Side-chain replacements in an antibody against a LuxR-family regulator

How does an antibody hold a surface that mixes charged, polar and oily groups? The site on this LuxR-family regulatory protein from Actinomycetes spreads arginines, aromatic rings and exposed backbone across helices and loops. Any polar group buried there gives up water and needs a partner in return.

Target sequence: MLTTRELRIAELAARGLSNQEIGERLGLPSRTVGACLYRIFSRLGVTARAQLGEALKEHVAPAPAACVV

Starting antibody Fv, heavy and light chains: VH: EVQLVQSGGGLVKPGGSLRLSCAASGITVSDNIMSWVRQAPGKGLEWVSVILQNGNTNYADSVKGRFTISRDNSKNTLYLQMNSLRAEDTAVYYCARIDPGYSDSSLTAYWGQGTLVTVSS VL: DIQMTQSPSSLSASVGDRVTITCRASQSVEDQLNWYQQKPGKAPKLLIYAADRLQSGVPSRFSGSGSETEFTLTISSLHPDDFATYYCQQPYGGIMGTFGQGTKVEIK

Backbone model:
Amino acid sequence: MLTTRELRIAELAARGLSNQEIGERLGLPSRTVGACLYRIFSRLGVTARAQLGEALKEHVAPAPAACVV
Amino acid sequence: EVQLVQSGGGLVKPGGSLRLSCAASGITVSDNIMSWVRQAPGKGLEWVSVILQNGNTNYADSVKGRFTISRDNSKNTLYLQMNSLRAEDTAVYYCARIDPGYSDSSLTAYWGQGTLVTVSS
Amino acid sequence: DIQMTQSPSSLSASVGDRVTITCRASQSVEDQLNWYQQKPGKAPKLLIYAADRLQSGVPSRFSGSGSETEFTLTISSLHPDDFATYYCQQPYGGIMGTFGQGTKVEIK
């Protein structure tokens, strides 16, 4: 199961954003993004960025209960 | 000090099997991404297989269904079981550690000494 | 897959020469580019990571430069110990990141 931050990094990488572009959006150093992607690969059971898009479709859990404030 | 000490290579006929071993010290194999990389005589480096910290594996297409990467955590040892060997599998096989991803050091700074596998009738 | 192409495939040089090897990626790998040295019968040894960072214990005559799709390994003054084959490798695309085909540096 990916954390919220990990899921966001994986989604952006699956869209083709670079580590630097992801880092700029999320306020993270690009090297930190790269390290997170290796952890994400391990959790999704994939070994390459090109595999992220398909893996995320299979990983997506049912929508969480609506957050009503 | 990290050391990866390999054994298990040799000469085998096509269709045969071998198991390669890579005994680690200075790191715990289950805490790392571990891999096998091979080099055919006079050729470049080619990834063979990887085992992730959680035990998930992946393989080069050329070896899928024939090779199995595994580890024995009690012996801190990585294995490559090679079945249905073909002449094109002839190579020096290296085990290597892939860093977990946020170090300024290399992703693959630690390599075993290499083990020759020759597949020939 | 990201293809890595080195040039030249081989070169001959003398001790003291400046040697330059290039590596081109088929798509951007940012600064994620490693250089390895390999001598006959030995495992590859990491020299440079992140395009331009020297691995601990590597002599300062080795340097790396480049980004995105074009990278260079430079040996400022060749030593007898530097006759070897050099490989670039990208860890950007994934865990099993591709290697270049190698550049053999031979004594002239």
């Amino acid at each position: 199961m990916l954390t919220t931050r990990e899921l966001r990094i994986a989604e952006l990488a699956a869209r083709g954003l670079s580590n630097q572009e992801i880092g700029e959006r999320l306020g993270l150093p690009s090297r930190t993004v790269g390290a997170c992607l290796y952890r994400i690969f391990s959790r999704l059971g994939v070994t390459a960025r090109a595999q992220l898009g398909e893996a995320l479709k299979e990983h997506v859990a049912p929508a969480p209960a609506a957050c009503v404030v | 000090e990290v050391q990866l000490v390999q054994s298990g290579g040799g000469l085998v006929k096509p269709g045969g099997s071998l198991r390669l071993s890579c005994a680690a010290s200075g790191i715990t194999v289950s805490d790392n991404i571990m891999s096998w990389v091979r080099q055919a005589p006079g050729k470049g480096l080619e990834w063979v297989s990887v085992i992730l910290q959680n035990g998930n594996t992946n393989y080069a297409d050329s070896v899928k269904g024939r090779f199995t990467i595994s580890r024995d955590n009690s012996k801190n040892t990585l294995y490559l079981q090679m079945n249905s060997l073909r002449a094109e599998d002839t190579a020096v096989y290296y085990c290597a550690r892939i860093d977990p991803g946020y170090s300024d050091s290399s992703l693959t700074a630690y390599w075993g000494q290499g083990t020759l596998v020759t597949v020939s009738s | 897959d990201i293809q890595m192409t080195q040039s030249p495939s081989s070169l001959s040089a003398s001790v003291g020469d400046r040697v330059t090897i290039t590596c081109r990626a088929s798509q951007s790998v940012e600064d994620q580019l490693n250089w390895y040295q390999q001598k006959p019968g030995k495992a590859p040894k990491l020299l440079i990571y992140a395009a331009d960072r020297l691995q601990s214990g590597v002599p300062s005559r080795f340097s790396g430069s480049g980004s995105e799709t074009e990278f260079t390994l430079t040996i400022s003054s060749l030593h007898p110990d530097d006759f070897a084959t050099y490989y670039c490798q990208q860890p950007y695309g994934g865990i099993m990141g591709t290697f270049g085909q190698g550049t053999k540096v031979e004594i002239k």

Numbering is sequential along each chain. Nothing here is measured: both structures and binding effects are computational predictions. Each variant is compared with the parent sequence, meaning the best design so far.

1. The combination of heavy I33L, heavy I98E and light I95V is a predicted loss for binding. Heavy 33 still rests against target Y38, and heavy 98 still only grazes it. In CDR-L3, the shorter valine keeps isoleucine's contacts with target Y38 and T47 but no longer reaches F41. That lost packing may matter, though the replacements cannot be judged separately.

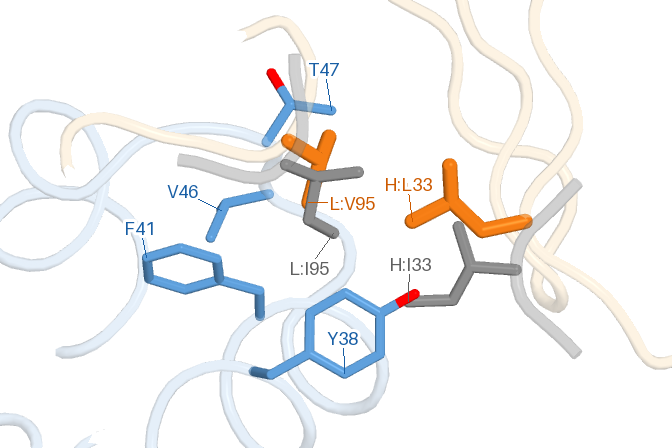
Light I95V and heavy I33L near target Y38, F41, V46 and T47, with old side chains gray, new ones orange and target residues blue. Each close-up shows one of several predicted models, with close polar atoms joined by dashes; the text counts only contacts that most of the models share.

2. For heavy S103T, the model expects binding to hold. Serine and threonine both just brush target R31 from CDR-H3. Neighboring heavy D104 loses its salt bridge to that arginine at no evident cost. The parent sequence stays.

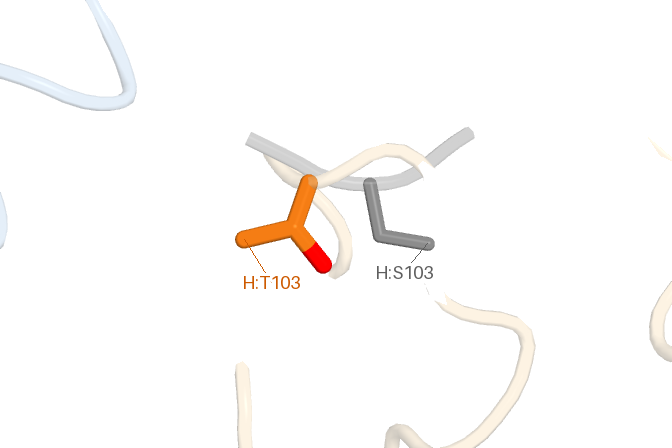
Heavy S103T, with no target residue close enough to draw.

3. Under heavy N58D, light E30K and light Y92H, predicted binding is far worse. In the parent sequence, heavy N58 hydrogen-bonds to target T47, light E30 to the backbone of target N19 and Q20, and light Y92 to target R49. The variant cannot be placed reliably, so its contacts are unknown. Lysine cannot accept hydrogen bonds as glutamate does, which is one possible cause.

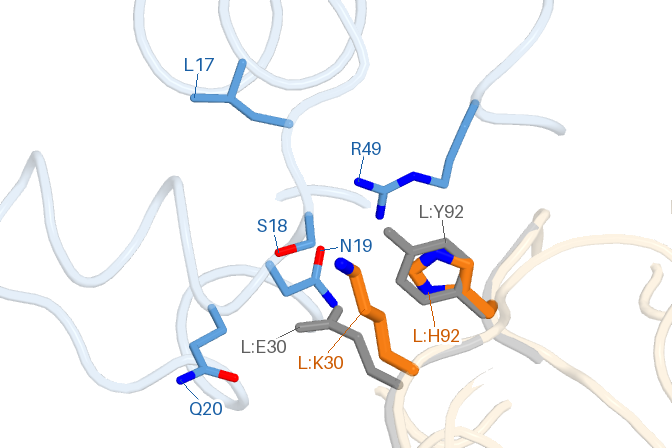
Light E30K and Y92H, laid onto the earlier pose, near target S18, N19, Q20 and R49.

4. With the parent sequence as the baseline, heavy L52Y, light D31E and light I95V sharply lower predicted affinity. They alter a leucine lying against target S42, a salt bridge to target R31 and the isoleucine beside target Y38, F41 and T47. No dependable binding geometry emerges, leaving the blame unassigned.

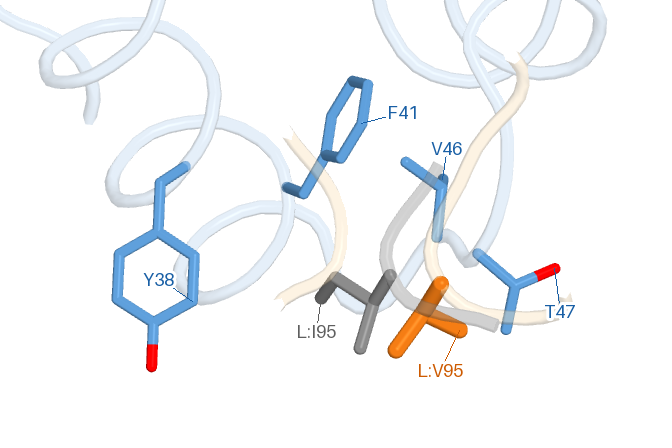
Light I95V near target Y38, F41, V46 and T47.

5. Light Y92E probably impairs binding severely, according to the prediction. The CDR-L3 tyrosine both lies against target R49 and hydrogen-bonds to it. Glutamate might look like a natural partner for arginine, yet the model finds no convincing arrangement of the complex. The inference is that the broad aromatic ring supplies something that an opposite charge cannot.

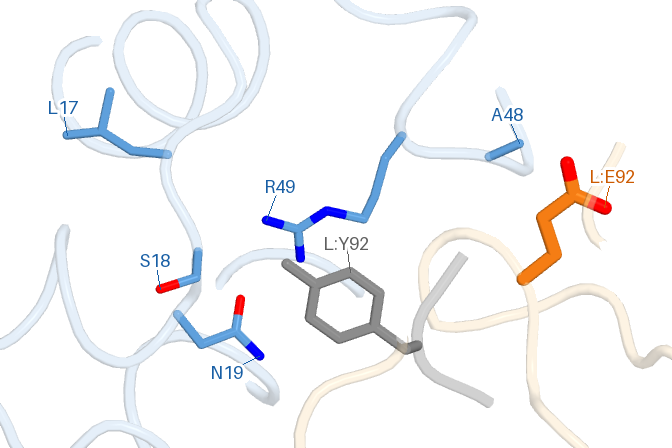
Light Y92E, laid onto the earlier pose, near target N19, A48 and R49.

6. Predicted binding strength for the variant with heavy N58H, light P91W and light Y92S seems lower than for the parent sequence. The histidine stays against target T47, but its hydrogen bond goes to the backbone of target G45 instead. Tryptophan loses proline's faint contact with target Y38, and serine hardly reaches target R49. Removing the tyrosine ring is again a plausible contributor.

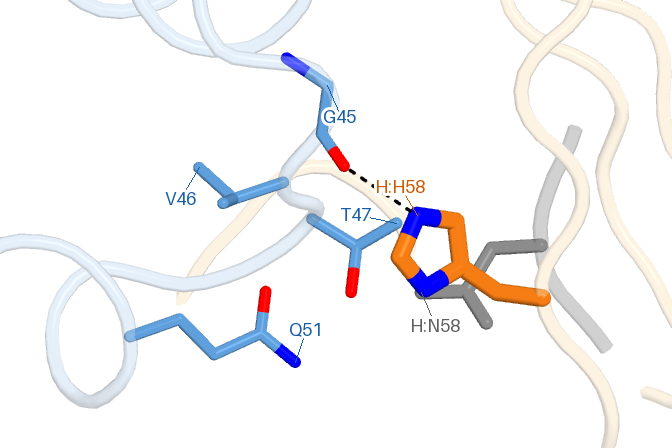
Heavy N58H near target G45, V46, T47 and Q51.

7. Heavy I98T is a loss for binding in the model. Either side chain only skims target Y38. Elsewhere, heavy V50 and S106 gain packing against target T47 and Y38, respectively, while heavy N54 loses its hydrogen bond to the backbone of target S42. These mixed changes do not explain the result; the isoleucine may help support CDR-H3.

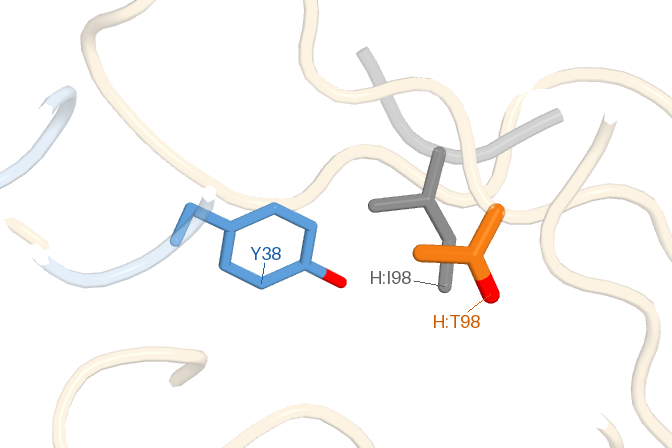
Heavy I98T beside target Y38.

8. For heavy P100T, heavy S106A and light G93T, the model expects binding to rise. Both CDR-H3 positions now settle against target Y38, where proline made slight contact and serine nothing lasting. Light 93 keeps its backbone hydrogen bond with target R49. Heavy L52 gains contact with target V46, and heavy N54 lets go of the target S42 backbone. Better enclosure of Y38 by small side chains may explain the shared gain. This variant becomes the parent sequence.

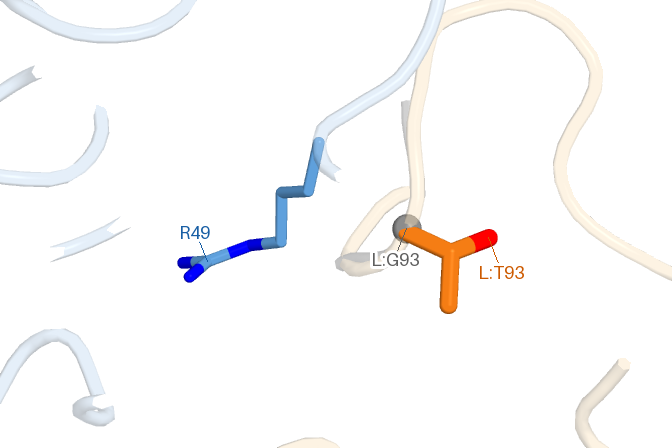
Light G93T beside target R49.

9. Under light R53Y, Y92E and I95H, modelled binding is much worse. Replacing light R53 removes a positive charge close to target R31, which could be helpful. However, the variant also gives up the ring against target R49 and the isoleucine against target Y38, F41 and T47, and its placement is uncertain. Since Y92E was damaging alone, the other replacements remain hard to judge.

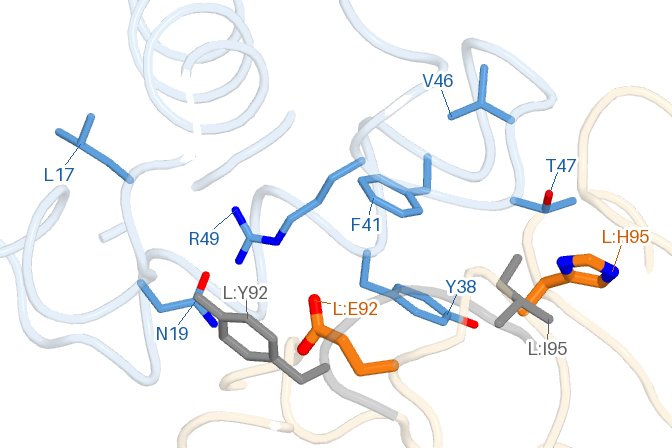
Light Y92E and I95H near target Y38, F41, T47 and R49.

10. Relative to the parent sequence, heavy L52I, light P91E and light T93E lower predicted affinity. In CDR-H2, isoleucine keeps leucine's contacts with target G45 and V46 but misses T47. Both glutamates preserve backbone hydrogen bonds, light 91 to target Y38 and light 93 to target R49, and light E30 and Q32 gain bonds to target N19. Neither new charge forms a salt bridge, so the cost may lie in shedding their water, or in the lost packing.

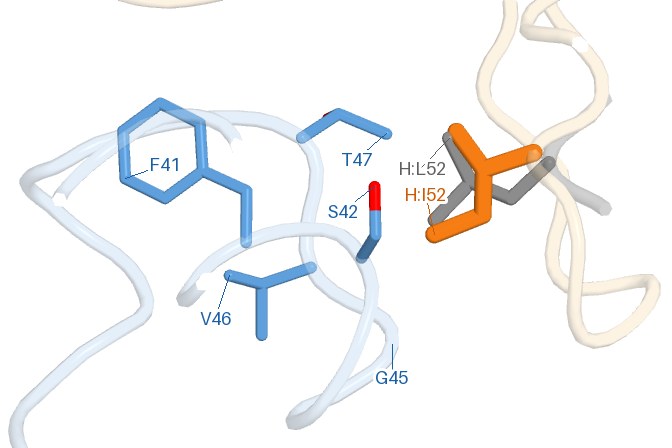
Heavy L52I near target S42, G45, V46 and T47.

11. Heavy N58E, heavy D104H and light I95A probably impair binding greatly, the model suggests. Glutamate still touches target T47 but lacks asparagine's hydrogen bond. Histidine gives up the salt bridge to target R31 and merely grazes target A35. Alanine retains the backbone bond to target T47 but none of isoleucine's packing. New contacts from heavy Y102 to target R39, and heavy S105 to target G34 and Y38, apparently cannot compensate.

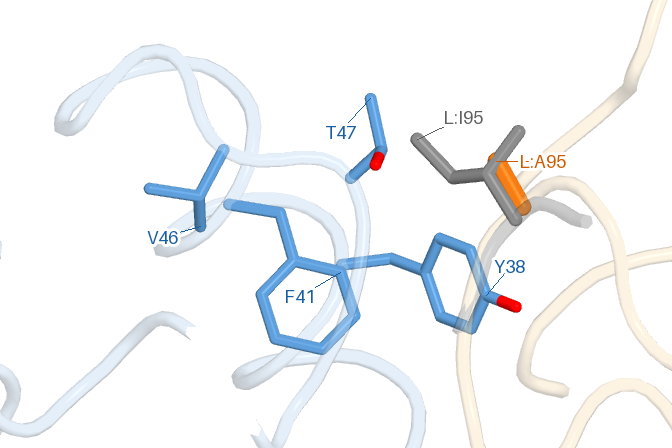
Light I95A near target Y38, F41, V46 and T47.

12. Computed binding strength for the heavy D104Y variant seems higher than for the parent sequence. Aspartate formed a salt bridge with target R31; tyrosine lies against both that arginine and target A35. Heavy Q53 also loses its hydrogen bond to target S42. An exposed salt bridge competes with water, so a large ring covering arginine and the nearby helix may be worth more. The replacement is carried forward.

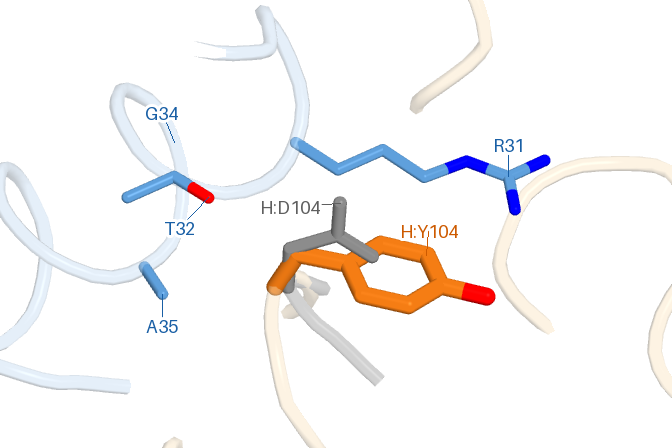
Heavy D104Y near target R31, T32, G34 and A35.

13. Together, heavy S103D, heavy A106I and light Y92R are a large predicted loss for binding. Previously, the serine brushed target A35, the alanine sat against target Y38 and the tyrosine met target R49. With no trustworthy model of the new complex, crowding at Y38 and repulsion from R49 are only candidate explanations.

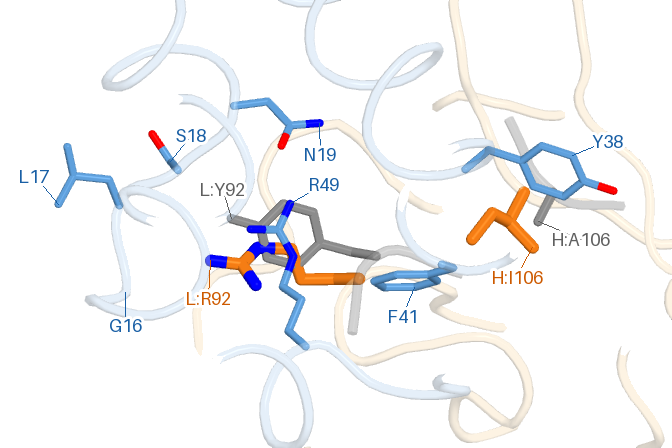
Light Y92R and heavy A106I near target N19, Y38, F41 and R49.

14. For light D31R and T93N, the model expects binding to fall. The CDR-L1 aspartate paired with target R31, whereas the incoming arginine finds no stable partner. Light 93 keeps its backbone bond to target R49. Light Q32 and Y92 gain hydrogen bonds to target N19, and light R53 is no longer close to target R31. Trading an attractive charge for a repulsive one may outweigh those benefits.

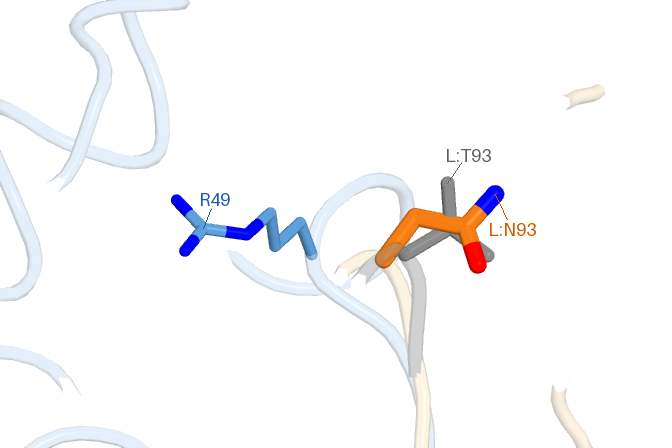
Light T93N beside target R49.

15. Under heavy S105R, predicted binding is far worse. Both residues make only glancing contact with target Y38, and the variant even adds hydrogen bonds from light E30 to target S18 and from the light G94 backbone to target Y38. The contacts do not account for the drop. A long, positive side chain may simply suit this arginine-rich site poorly.

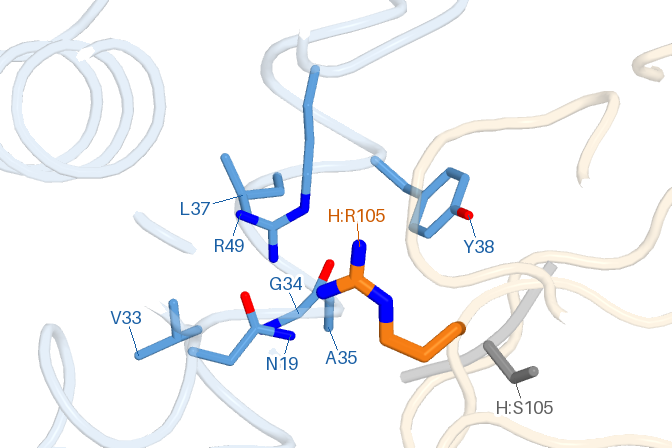
Heavy S105R near target G34, A35, Y38 and R49.

16. Against the parent sequence, heavy N58D and light D31Y raise predicted affinity. The CDR-H2 aspartate keeps its hydrogen bond to target T47 and adds one to target Q51, a good use of a carboxylate. At light 31, tyrosine swaps the salt bridge for packing against target R31, echoing heavy D104Y. Light Q32 gains a bond to target N19, while heavy V50 leaves target T47. Both replacements are kept and share the credit. N58D also appeared in variant 3, whose loss may therefore stem from the accompanying replacements.

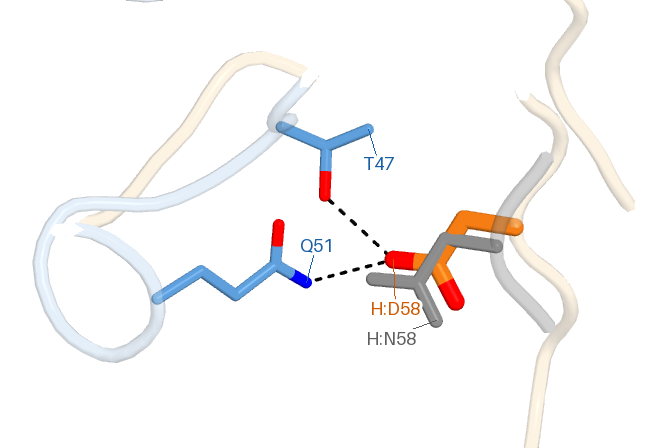
Heavy N58D beside target T47 and Q51.

17. Light I95S probably impairs binding badly, going by the prediction. Serine keeps the backbone bond to target T47 but loses isoleucine's packing against target Y38 and T47. Heavy Y104 also slips off target R31, and light Q32 and Y92 lose hydrogen bonds, despite new contacts from heavy V50, heavy S105 and light G94. This lone replacement suggests that nonpolar bulk at light 95 steadies the wider interface.

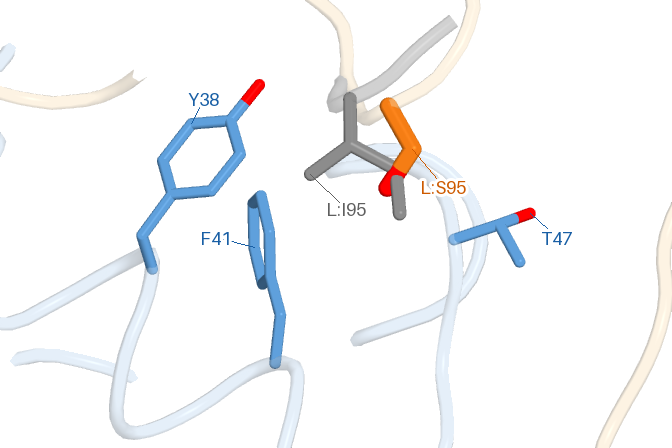
Light I95S near target Y38, F41 and T47.

18. Predicted binding strength for the variant with heavy S103T, heavy L107T and light P91T seems higher than for the parent sequence. Light 91 keeps its backbone bond to target Y38, and the threonine hydroxyl adds a hydrogen bond that proline cannot make. Heavy 103 now brushes target A35 and Y38, while heavy 107 makes no lasting contact in either form. The new bond is an appealing explanation, especially as S103T was neutral earlier, but it is not tested alone. All three replacements are kept.

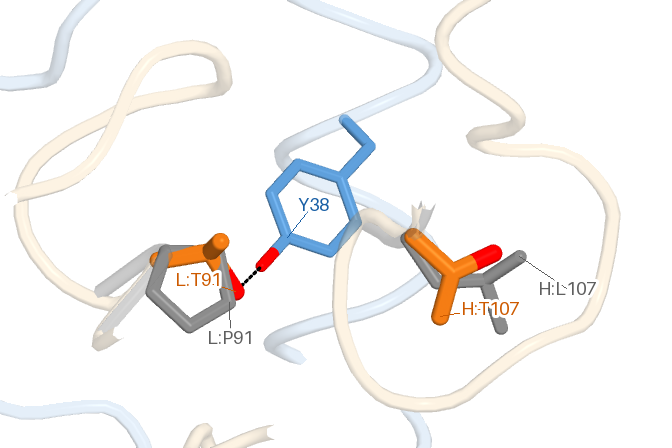
Light P91T and heavy L107T near target Y38.

Variant 18 is the best design overall, with a confidently modelled interface and predicted binding far better than at the start. It carries heavy N58D, P100T, S103T, D104Y, S106A and L107T, plus light D31Y, P91T and G93T.

Final sequence: VH: EVQLVQSGGGLVKPGGSLRLSCAASGITVSDNIMSWVRQAPGKGLEWVSVILQNGNTDYADSVKGRFTISRDNSKNTLYLQMNSLRAEDTAVYYCARIDTGYTYSATTAYWGQGTLVTVSS VL: DIQMTQSPSSLSASVGDRVTITCRASQSVEYQLNWYQQKPGKAPKLLIYAADRLQSGVPSRFSGSGSETEFTLTISSLHPDDFATYYCQQTYTGIMGTFGQGTKVEIK

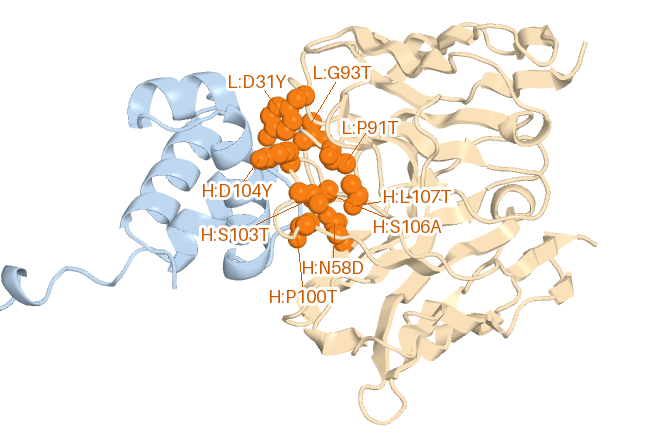
The final complex, with the target pale blue, the antibody pale orange and side chains that differ from the start as orange spheres.

What does this target want? The predictions favor surrounding target Y38 with compact side chains: threonine at heavy 100 and alanine at heavy 106 for packing, and light T91 and Q32 for hydrogen bonds. Isoleucine at light 95 bridges target Y38 and T47. Along the target's G45 to Q51 stretch, they favor leucine at heavy 52 and aspartate at heavy 58, with backbone bonds from light 93 and 95. Light E30 supplies hydrogen bonds at target N19 and Q20.

At the arginines, the predictions favor aromatic rings: tyrosines at heavy 104 and light 31 against target R31, and at light 92 against target R49. They disfavor replacing light Y92, shrinking light I95 or making it polar, putting threonine at heavy 98, and putting arginine at heavy 105. Every variant that introduces lysine or arginine fares worse, though most carry other replacements too.